# Mutating a minibinder against a DUF4262 domain-containing protein

The target is a DUF4262 domain-containing protein from Amycolatopsis.

Target sequence: MAISYDLEMATSWSPEQVARALLDVGRPLELFDGSVTPEQVARDGAVTPLRTWVRVYERNAAPWSPLVTDFGITPTVAVGFGIYKHDRIPEQQDDLVRLVAGLLDKVPGDAVLSGMETIWLMRRDGELMVNERSDIWPEHRITALGRPYKRKALAFSEEE

Starting binder sequence: DDDDRARRMYLEVLRYLRGYLRGNRAFRRLVRRVQRYMRRNPLTEEEYAQVLFDFAKVAAEYEDDDYPRYYDYDESDVRRILRRLMRR

This is the structural model for those sequences.
């Protein structure tokens, strides 16, 4: 089975604008070199040095989406992160958090980072919340956010 | 007629994926949420396409060893992907 994460954003920015922002964040971090284009990221995706696959795509929020039903967030663009499972998984997770932190600075709107049915972080009405689980947010990873945050019990509804 | 065709495709794919993805929590939760919505809201052809896309995404994630196989497809491409999966 795949290990993947998605940053889903309710934003007026297009997938190409988000892809440009992603590259503007990632190049100074040495996660993408200058040959990677926004078009590549929006179509086939790009691979970081640790082999994390990253793609930006349009998100059409379905009315049954848990972001809609549980939180009232209607994402329009997503950034997908596919983990290379054979090496350095925690460092790939650190890479994607650094990318997400930079994207949150540039791209407006509510946002949710989640993977494997676990919410890692949520920005809602300008407030940044991170999952209270310490195994998700060790000190070095939380430091990478570099922004005010609150720890919360973030979970999708299990009702029914 | 197009709604009927979309509904039949949905039911066929659902039946197959319940067997193929047996025990997959993400798939079970997705189906539960879709069916809860359907109890109060008949689905349009576009909404059936959205369901099939979501089903294809979960199925692709189940199969990939390293990378999910996400594609930004129209409805005909989603149907082609699901038919390929169902032949396995």

All structures and binding effects described here are predicted by computation, and none has been measured in a laboratory.

Trial 1. Ala26Met/Leu30Ala, both in the binder's second helix, is predicted to impair binding relative to the starting design. Ala26 donates or accepts a backbone hydrogen bond with target Glu117, whereas Met26 rests against Met116 and Glu117 without that bond. Shortening Leu30 removes a faint contact with target Trp64, and binder Tyr67 loses its hydrogen bond to the backbone of target Arg51. The added packing apparently cannot repay these losses, so the starting design remains the running best.

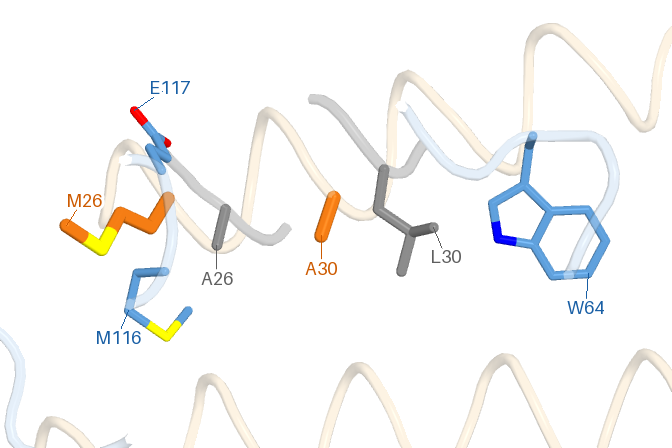
Ala26Met/Leu30Ala near target Trp64, Met116 and Glu117, with old side chains in gray, new ones in orange and target residues in blue. Here and below, any dashes link polar atoms that lie close in one sampled model; the text counts only contacts that most of the models share.

Trial 2. With Ala26Phe/Val34Thr/Glu47Phe, predicted binding is much weaker. The binder cannot be placed reliably, so only the old contacts offer clues. Val34 in the second helix and Glu47 in the third both lie against target Trp64. A polar threonine may suit that aromatic ring less well than valine, or either phenylalanine may be too bulky.

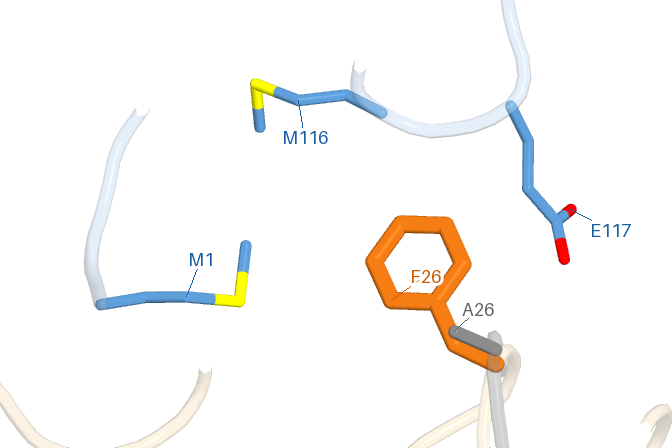
Ala26Phe with target Met1, Met116 and Glu117.

Trial 3. Ala26Leu/Arg33Ile brings a large predicted loss, again with no trustworthy model of the complex. Arg33, in the binder's second helix, normally lies against target Pro66, hydrogen bonds to Thr69 and the Ser157 backbone, and forms a salt bridge with Asp70. An isoleucine side chain can make none of those polar interactions. This is a plausible cause, although the larger residue at position 26 may contribute.

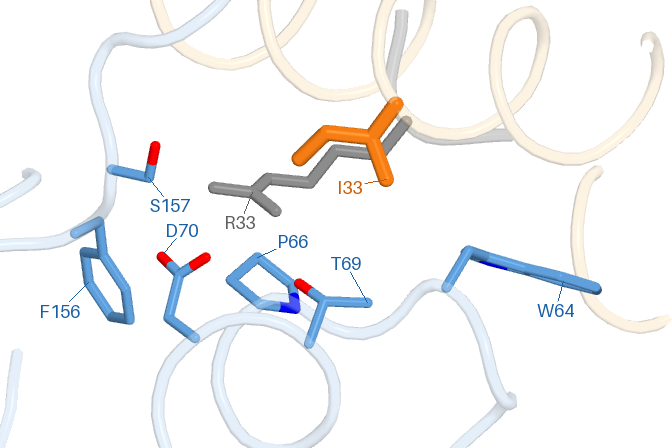
Arg33Ile with target Trp64, Pro66, Thr69, Asp70, Phe156 and Ser157.

Trial 4. Leu30Ala/Val51Gly/Tyr71Phe comes out far behind in the prediction. In the binder's long loop, Tyr71 only grazes target Arg55, while Phe71 settles against Trp53, Arg55 and Gly80 to Gly82. However, Ala30 loses touch with target Trp64, Gly51 in the third helix keeps little of valine's contact with it, and binder Gln50 comes away too. The backbone hydrogen bond between binder Glu61 and target Ala2 also disappears. Uncovering Trp64, with a glycine that may loosen the helix, probably outweighs the new loop contacts.

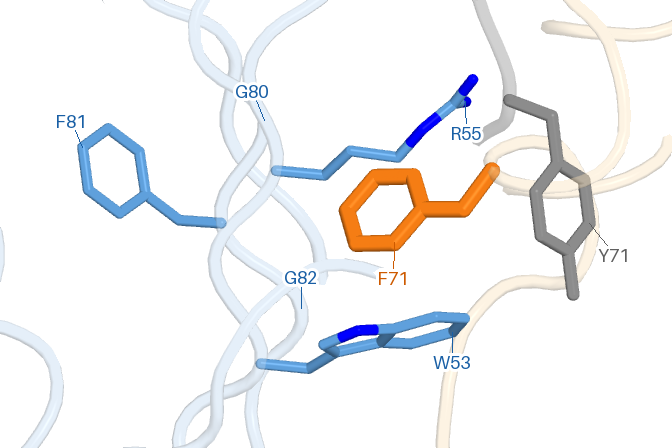
Tyr71Phe with target Trp53, Arg55, Gly80, Phe81 and Gly82, with the old binder superimposed on the new pose.

Trial 5. Asp4Glu/Glu47Leu/Gln50Met is predicted to improve binding. In the third helix, Glu47 and Gln50 touch only target Trp64. Leu47 keeps that contact and adds Pro63, while Met50 keeps it and adds Ala62. Nonpolar side chains suit this hydrophobic target loop and cost less to remove from water. Position 4, in the first helix, makes no lasting contact before or after, so the other two mutations are the likelier cause. All three enter the running best.

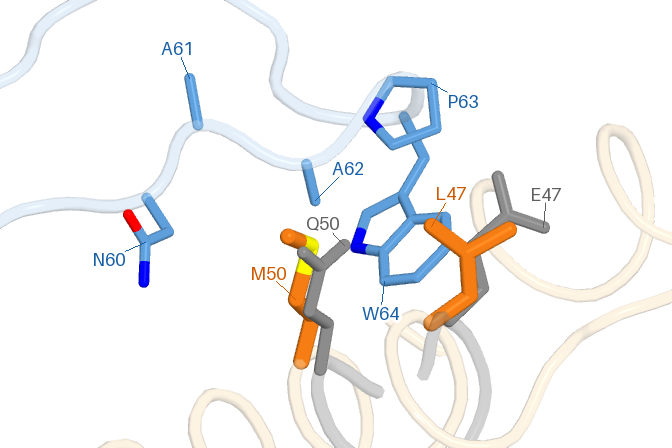
Gln50Met and Glu47Leu beside the target loop from Asn60 to Trp64.

Trial 6. Arg29Asn/Asp65Glu/Tyr67Asp leaves predicted binding about the same. In the second helix, Asn29 gives up arginine's salt bridge with target Glu117. In the long loop, Glu65 reaches further than Asp65, forming a salt bridge with target Lys85 and a hydrogen bond to the Met1 backbone. Asp67 abandons tyrosine's contact with target Trp53, but binder Pro68 takes it up. Gains and losses seem to cancel, and the running best is unchanged.

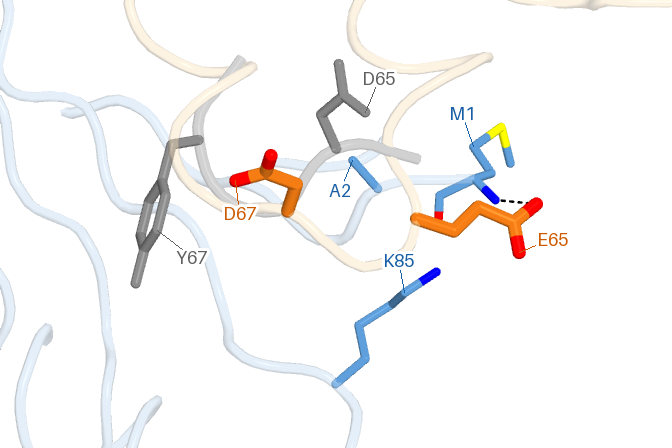
Asp65Glu and Tyr67Asp with target Met1, Ala2 and Lys85, with the old binder overlaid on the new pose.

Trial 7. Met50Lys/Asp64Gln/Tyr67Phe makes no clear difference to predicted binding. Lys50 preserves the packing against target Ala62 and Trp64, presumably through its long hydrocarbon stem, and adds a hydrogen bond to the Asn60 backbone. In the binder's loop, Gln64 replaces a salt bridge to target Lys85 with a hydrogen bond. Phe67 leaves target Trp53, and binder Pro68 again fills in, suggesting that this contact is replaceable. None of these mutations is kept.

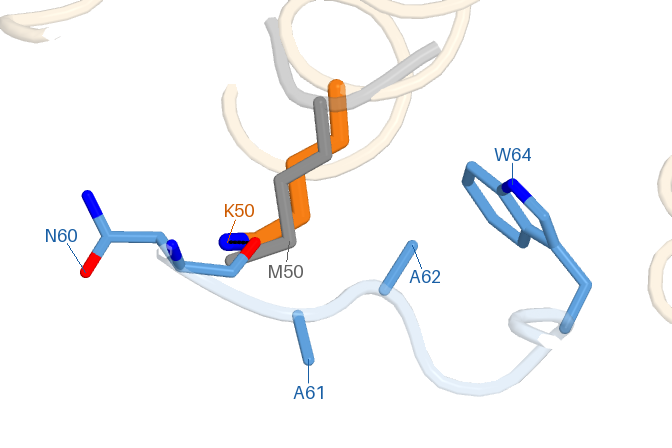
Met50Lys with target Asn60, Ala61, Ala62 and Trp64.

Trial 8. Arg29Asn/Leu43Met/Lys57Glu is predicted to bind more tightly. The charge reversal in the third helix exchanges Lys57's salt bridge to target Asp6 for one between Glu57 and target Arg59. Met43, in the loop before that helix, brushes target Trp64, where leucine had no stable contact. Asn29 again gives up the salt bridge to target Glu117, though binder Arg25 now lies against that residue. Arg29Asn also appeared in the unchanged outcome of trial 6, which points tentatively to the other mutations. All three are carried forward.

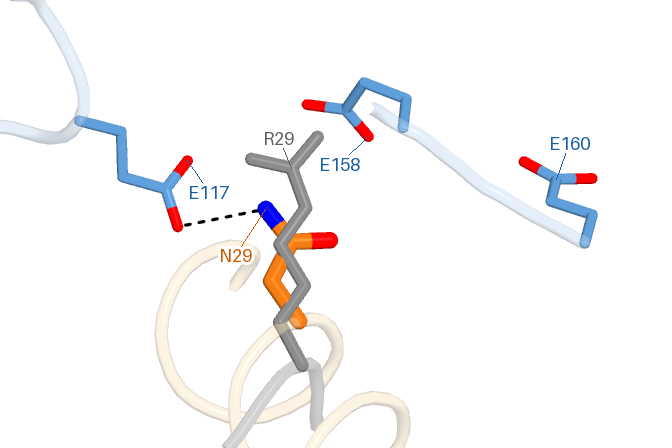
Arg29Asn with target Glu117, Glu158 and Glu160.

Trial 9. Arg36Lys/Glu61Lys gives a predicted gain. In the third helix, Lys61 retains the backbone hydrogen bond to target Ala2 and trades glutamate's hydrogen bond to Ser4 for a salt bridge with Asp6. It thus supplies the positive partner that Asp6 lost in trial 8. In the second helix, Arg36 only skims target Glu159, whereas Lys36 rests on Glu160. Binder Arg32 also engages target Ser157 and Glu158, although the salt bridge from binder Arg25 to target Glu117 is lost. Better charge matching and a closer fit to the target's tail may both help, and the pair joins the running best.

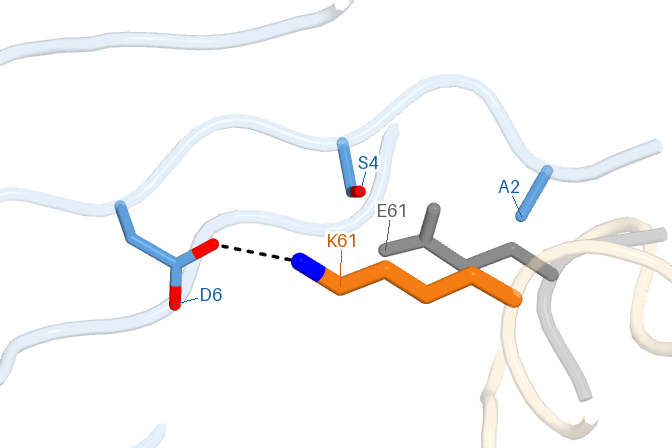
Glu61Lys with target Ala2, Ser4 and Asp6.

Trial 10. Predicted binding is far weaker with Arg32Leu/Arg33Glu/Glu57Gly, and no reliable binding mode emerges. Leu32 cannot reproduce arginine's hydrogen bonds to the backbone of target Ser157 and Glu159. Glu33 would put a negative charge where arginine paired with target Asp70, and Gly57 removes the partner of target Arg59. Any of these could hurt, but the result agrees with trial 3 in suggesting that binder Arg33 matters.

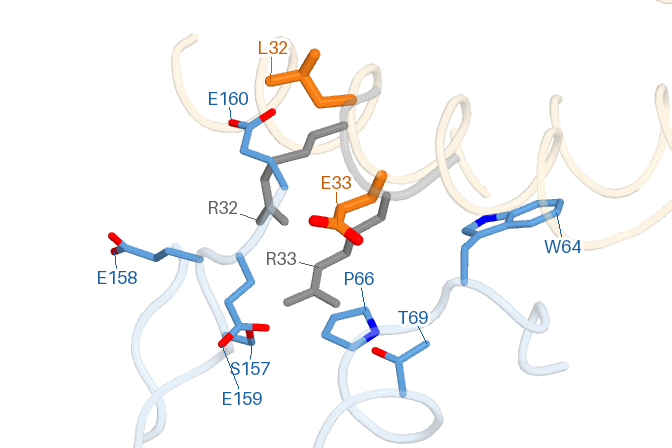
Arg33Glu and Arg32Leu with target Trp64, Pro66, Thr69 and Ser157 to Glu160, with the variant superimposed on the earlier design's pose.

Trial 11. Asp65Ala/Leu85Ile comes out roughly level in the prediction. In the binder's loop, Ala65 loses aspartate's salt bridge with target Lys85 and its hydrogen bond to the Met1 backbone. Binder position 85, in the fourth helix, stays off the interface. The lost polar contacts seem to be worth little, perhaps because water competes for them. The running best stands.

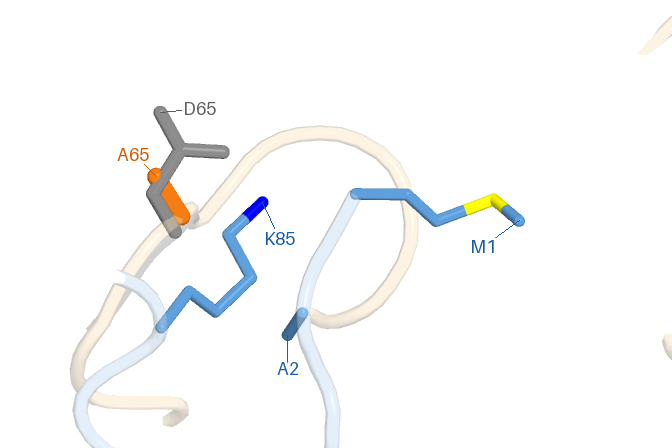
Asp65Ala with target Met1, Ala2 and Lys85.

Trial 12. Asn29Asp/Arg32Lys/Tyr71Phe is predicted to impair binding severely, and the binder shifts on the target. Asn29 hydrogen bonds to target Glu117 in the running best, but Asp29 loses contact, plausibly through charge repulsion. Lys32 keeps none of arginine's hold on the target's tail, suggesting that a positive charge is insufficient without the guanidinium group's reach and hydrogen bonding. Phe71 still lies against target Trp53, Arg55 and Tyr57, but loses the Gly80 contact and the backbone hydrogen bond to Arg55.

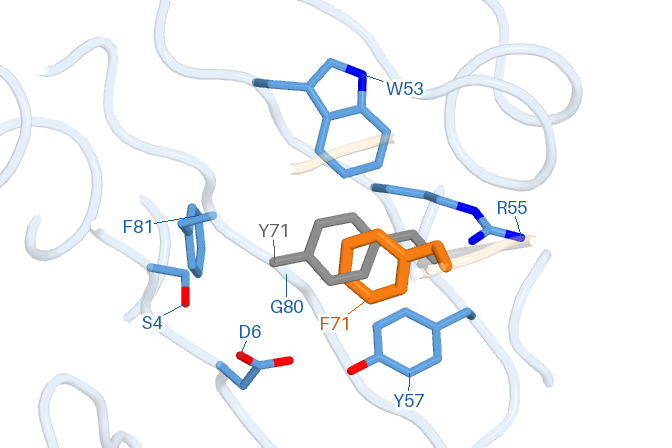
Tyr71Phe with target Ser4, Asp6, Trp53, Arg55, Tyr57, Gly80 and Phe81.

Trial 13. Lys36His/Arg39Glu/Val51Met is predicted to bind more weakly. His36 gives up lysine's contact with target Glu160 and only grazes Glu159, while binder Arg32 slips off target Glu158. Met51 packs against target Trp64 as valine does. Position 39, in the second helix, makes no lasting contact either way, but both it and position 36 become less positive, which may reduce attraction to the acidic tail.

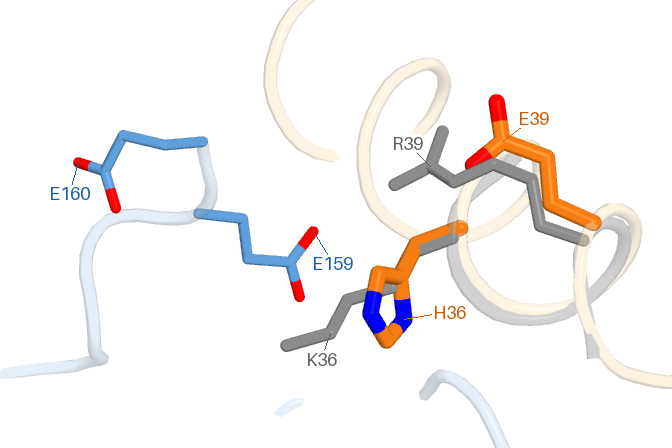
Lys36His and Arg39Glu with target Glu159 and Glu160.

Trial 14. Lys36Trp/Glu57Asp/Pro68Gln falls behind in the prediction. Trp36 loses contact with the target's tail, and binder Arg32 loses part of its grip there. Asp57 keeps the negative charge but not the salt bridge to target Arg59, probably because it is one carbon shorter. In the loop, Gln68 makes fuller contact with target Trp53 than proline does, apparently too little to compensate.

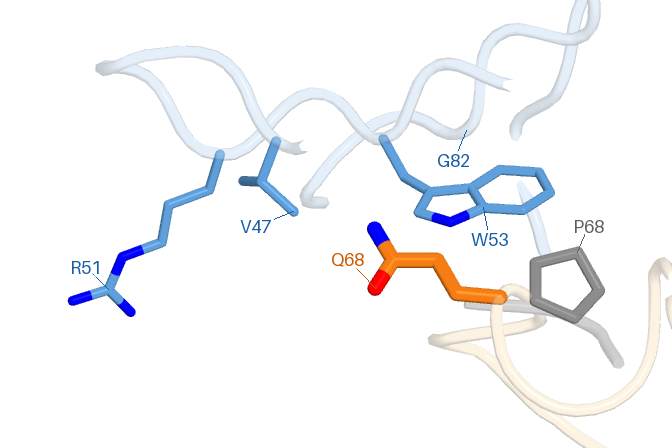
Pro68Gln with target Val47, Arg51, Trp53 and Gly82.

Trial 15. Asp66Thr/Tyr67Asp/Tyr71Asp, all in the binder's long loop, produces a predicted loss and a shifted pose. Thr66 leaves target Tyr84, and Asp67 leaves Arg51 and Trp53. Tyr71 lay across target Trp53, Arg55, Tyr57 and Gly80, whereas Asp71 hydrogen bonds to His86 instead. Binder Tyr73 and Asp74 move onto Trp53. Since Tyr67Asp was tolerated in trial 6, losing the aromatic ring at position 71 is a reasonable suspect, though it is not tested alone.

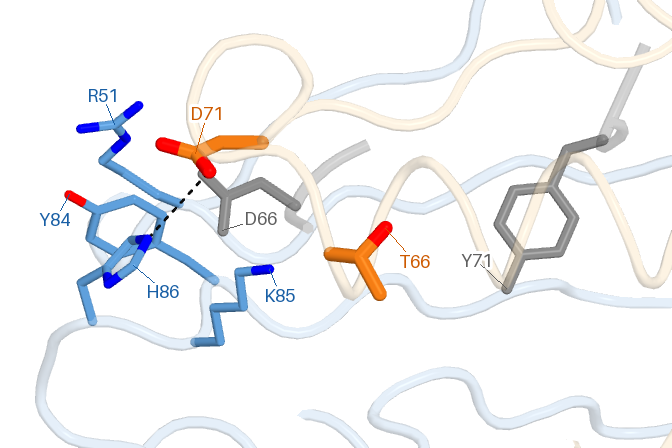
Tyr71Asp and Asp66Thr with target Arg51, Tyr84, Lys85 and His86, with the old binder overlaid on the new pose.

Trial 16. For Lys61His/Tyr62Val/Tyr70Ala, predicted binding is weaker. His61 keeps the backbone bond to target Ala2 but replaces the Asp6 salt bridge with a hydrogen bond to Ser4, much as glutamate had. Next to it, Val62 retains little of tyrosine's packing against target Met1, and Ala70 in the loop loses a slight contact with Asp6. The salt bridge between binder Glu57 and target Arg59 also breaks. Weaker charge pairing and reduced packing may both contribute.

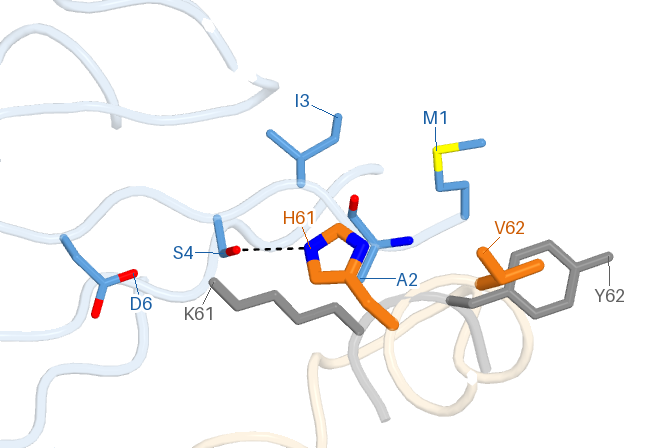
Lys61His and Tyr62Val with target Met1, Ala2, Ile3, Ser4 and Asp6.

The best design overall comes from trial 9 and carries Asp4Glu/Arg29Asn/Arg36Lys/Leu43Met/Glu47Leu/Gln50Met/Lys57Glu/Glu61Lys. It is predicted to bind far more tightly than the starting design, and its interface is modelled with confidence.

Final binder sequence: DDDERARRMYLEVLRYLRGYLRGNRAFRNLVRRVQKYMRRNPMTEELYAMVLFDFAEVAAKYEDDDYPRYYDYDESDVRRILRRLMRR

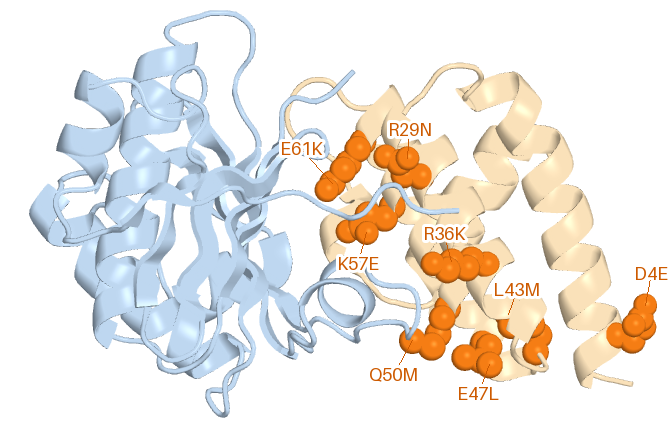
The whole final complex, with the target in pale blue, the binder in pale orange and the side chains that differ from the start as orange spheres.

What does this target want from a binder? Because the mutations came in groups, the preferences of individual positions are inferred. The predictions favor a largely hydrophobic cradle for target Trp64 and its loop, built from binder Val34, Tyr37, Leu47, Met50 and Val51, with Asp54 supplying a hydrogen bond. They also favor an aromatic side chain, preferably tyrosine, at binder position 71, lying across target Trp53, Arg55 and Tyr57.

Elsewhere, the predictions favor long side chains of complementary charge. Binder Arg33 pairs with target Asp70, while binder Arg32 and Lys36 hold the acidic tail. Binder Glu57 reaches target Arg59, and binder Lys61 pairs with target Asp6. Near target Glu117, a small alanine at binder position 26 and a neutral asparagine at 29 fit well. Binder positions 64, 65 and 67 appear more forgiving.

The changes to avoid are those that accompany predicted losses: replacing Arg32 or Arg33, adding bulk at 26, making 29 acidic, stripping side chains from around target Trp64, and shortening or neutralizing the charged residues at binder positions 36, 57 and 61.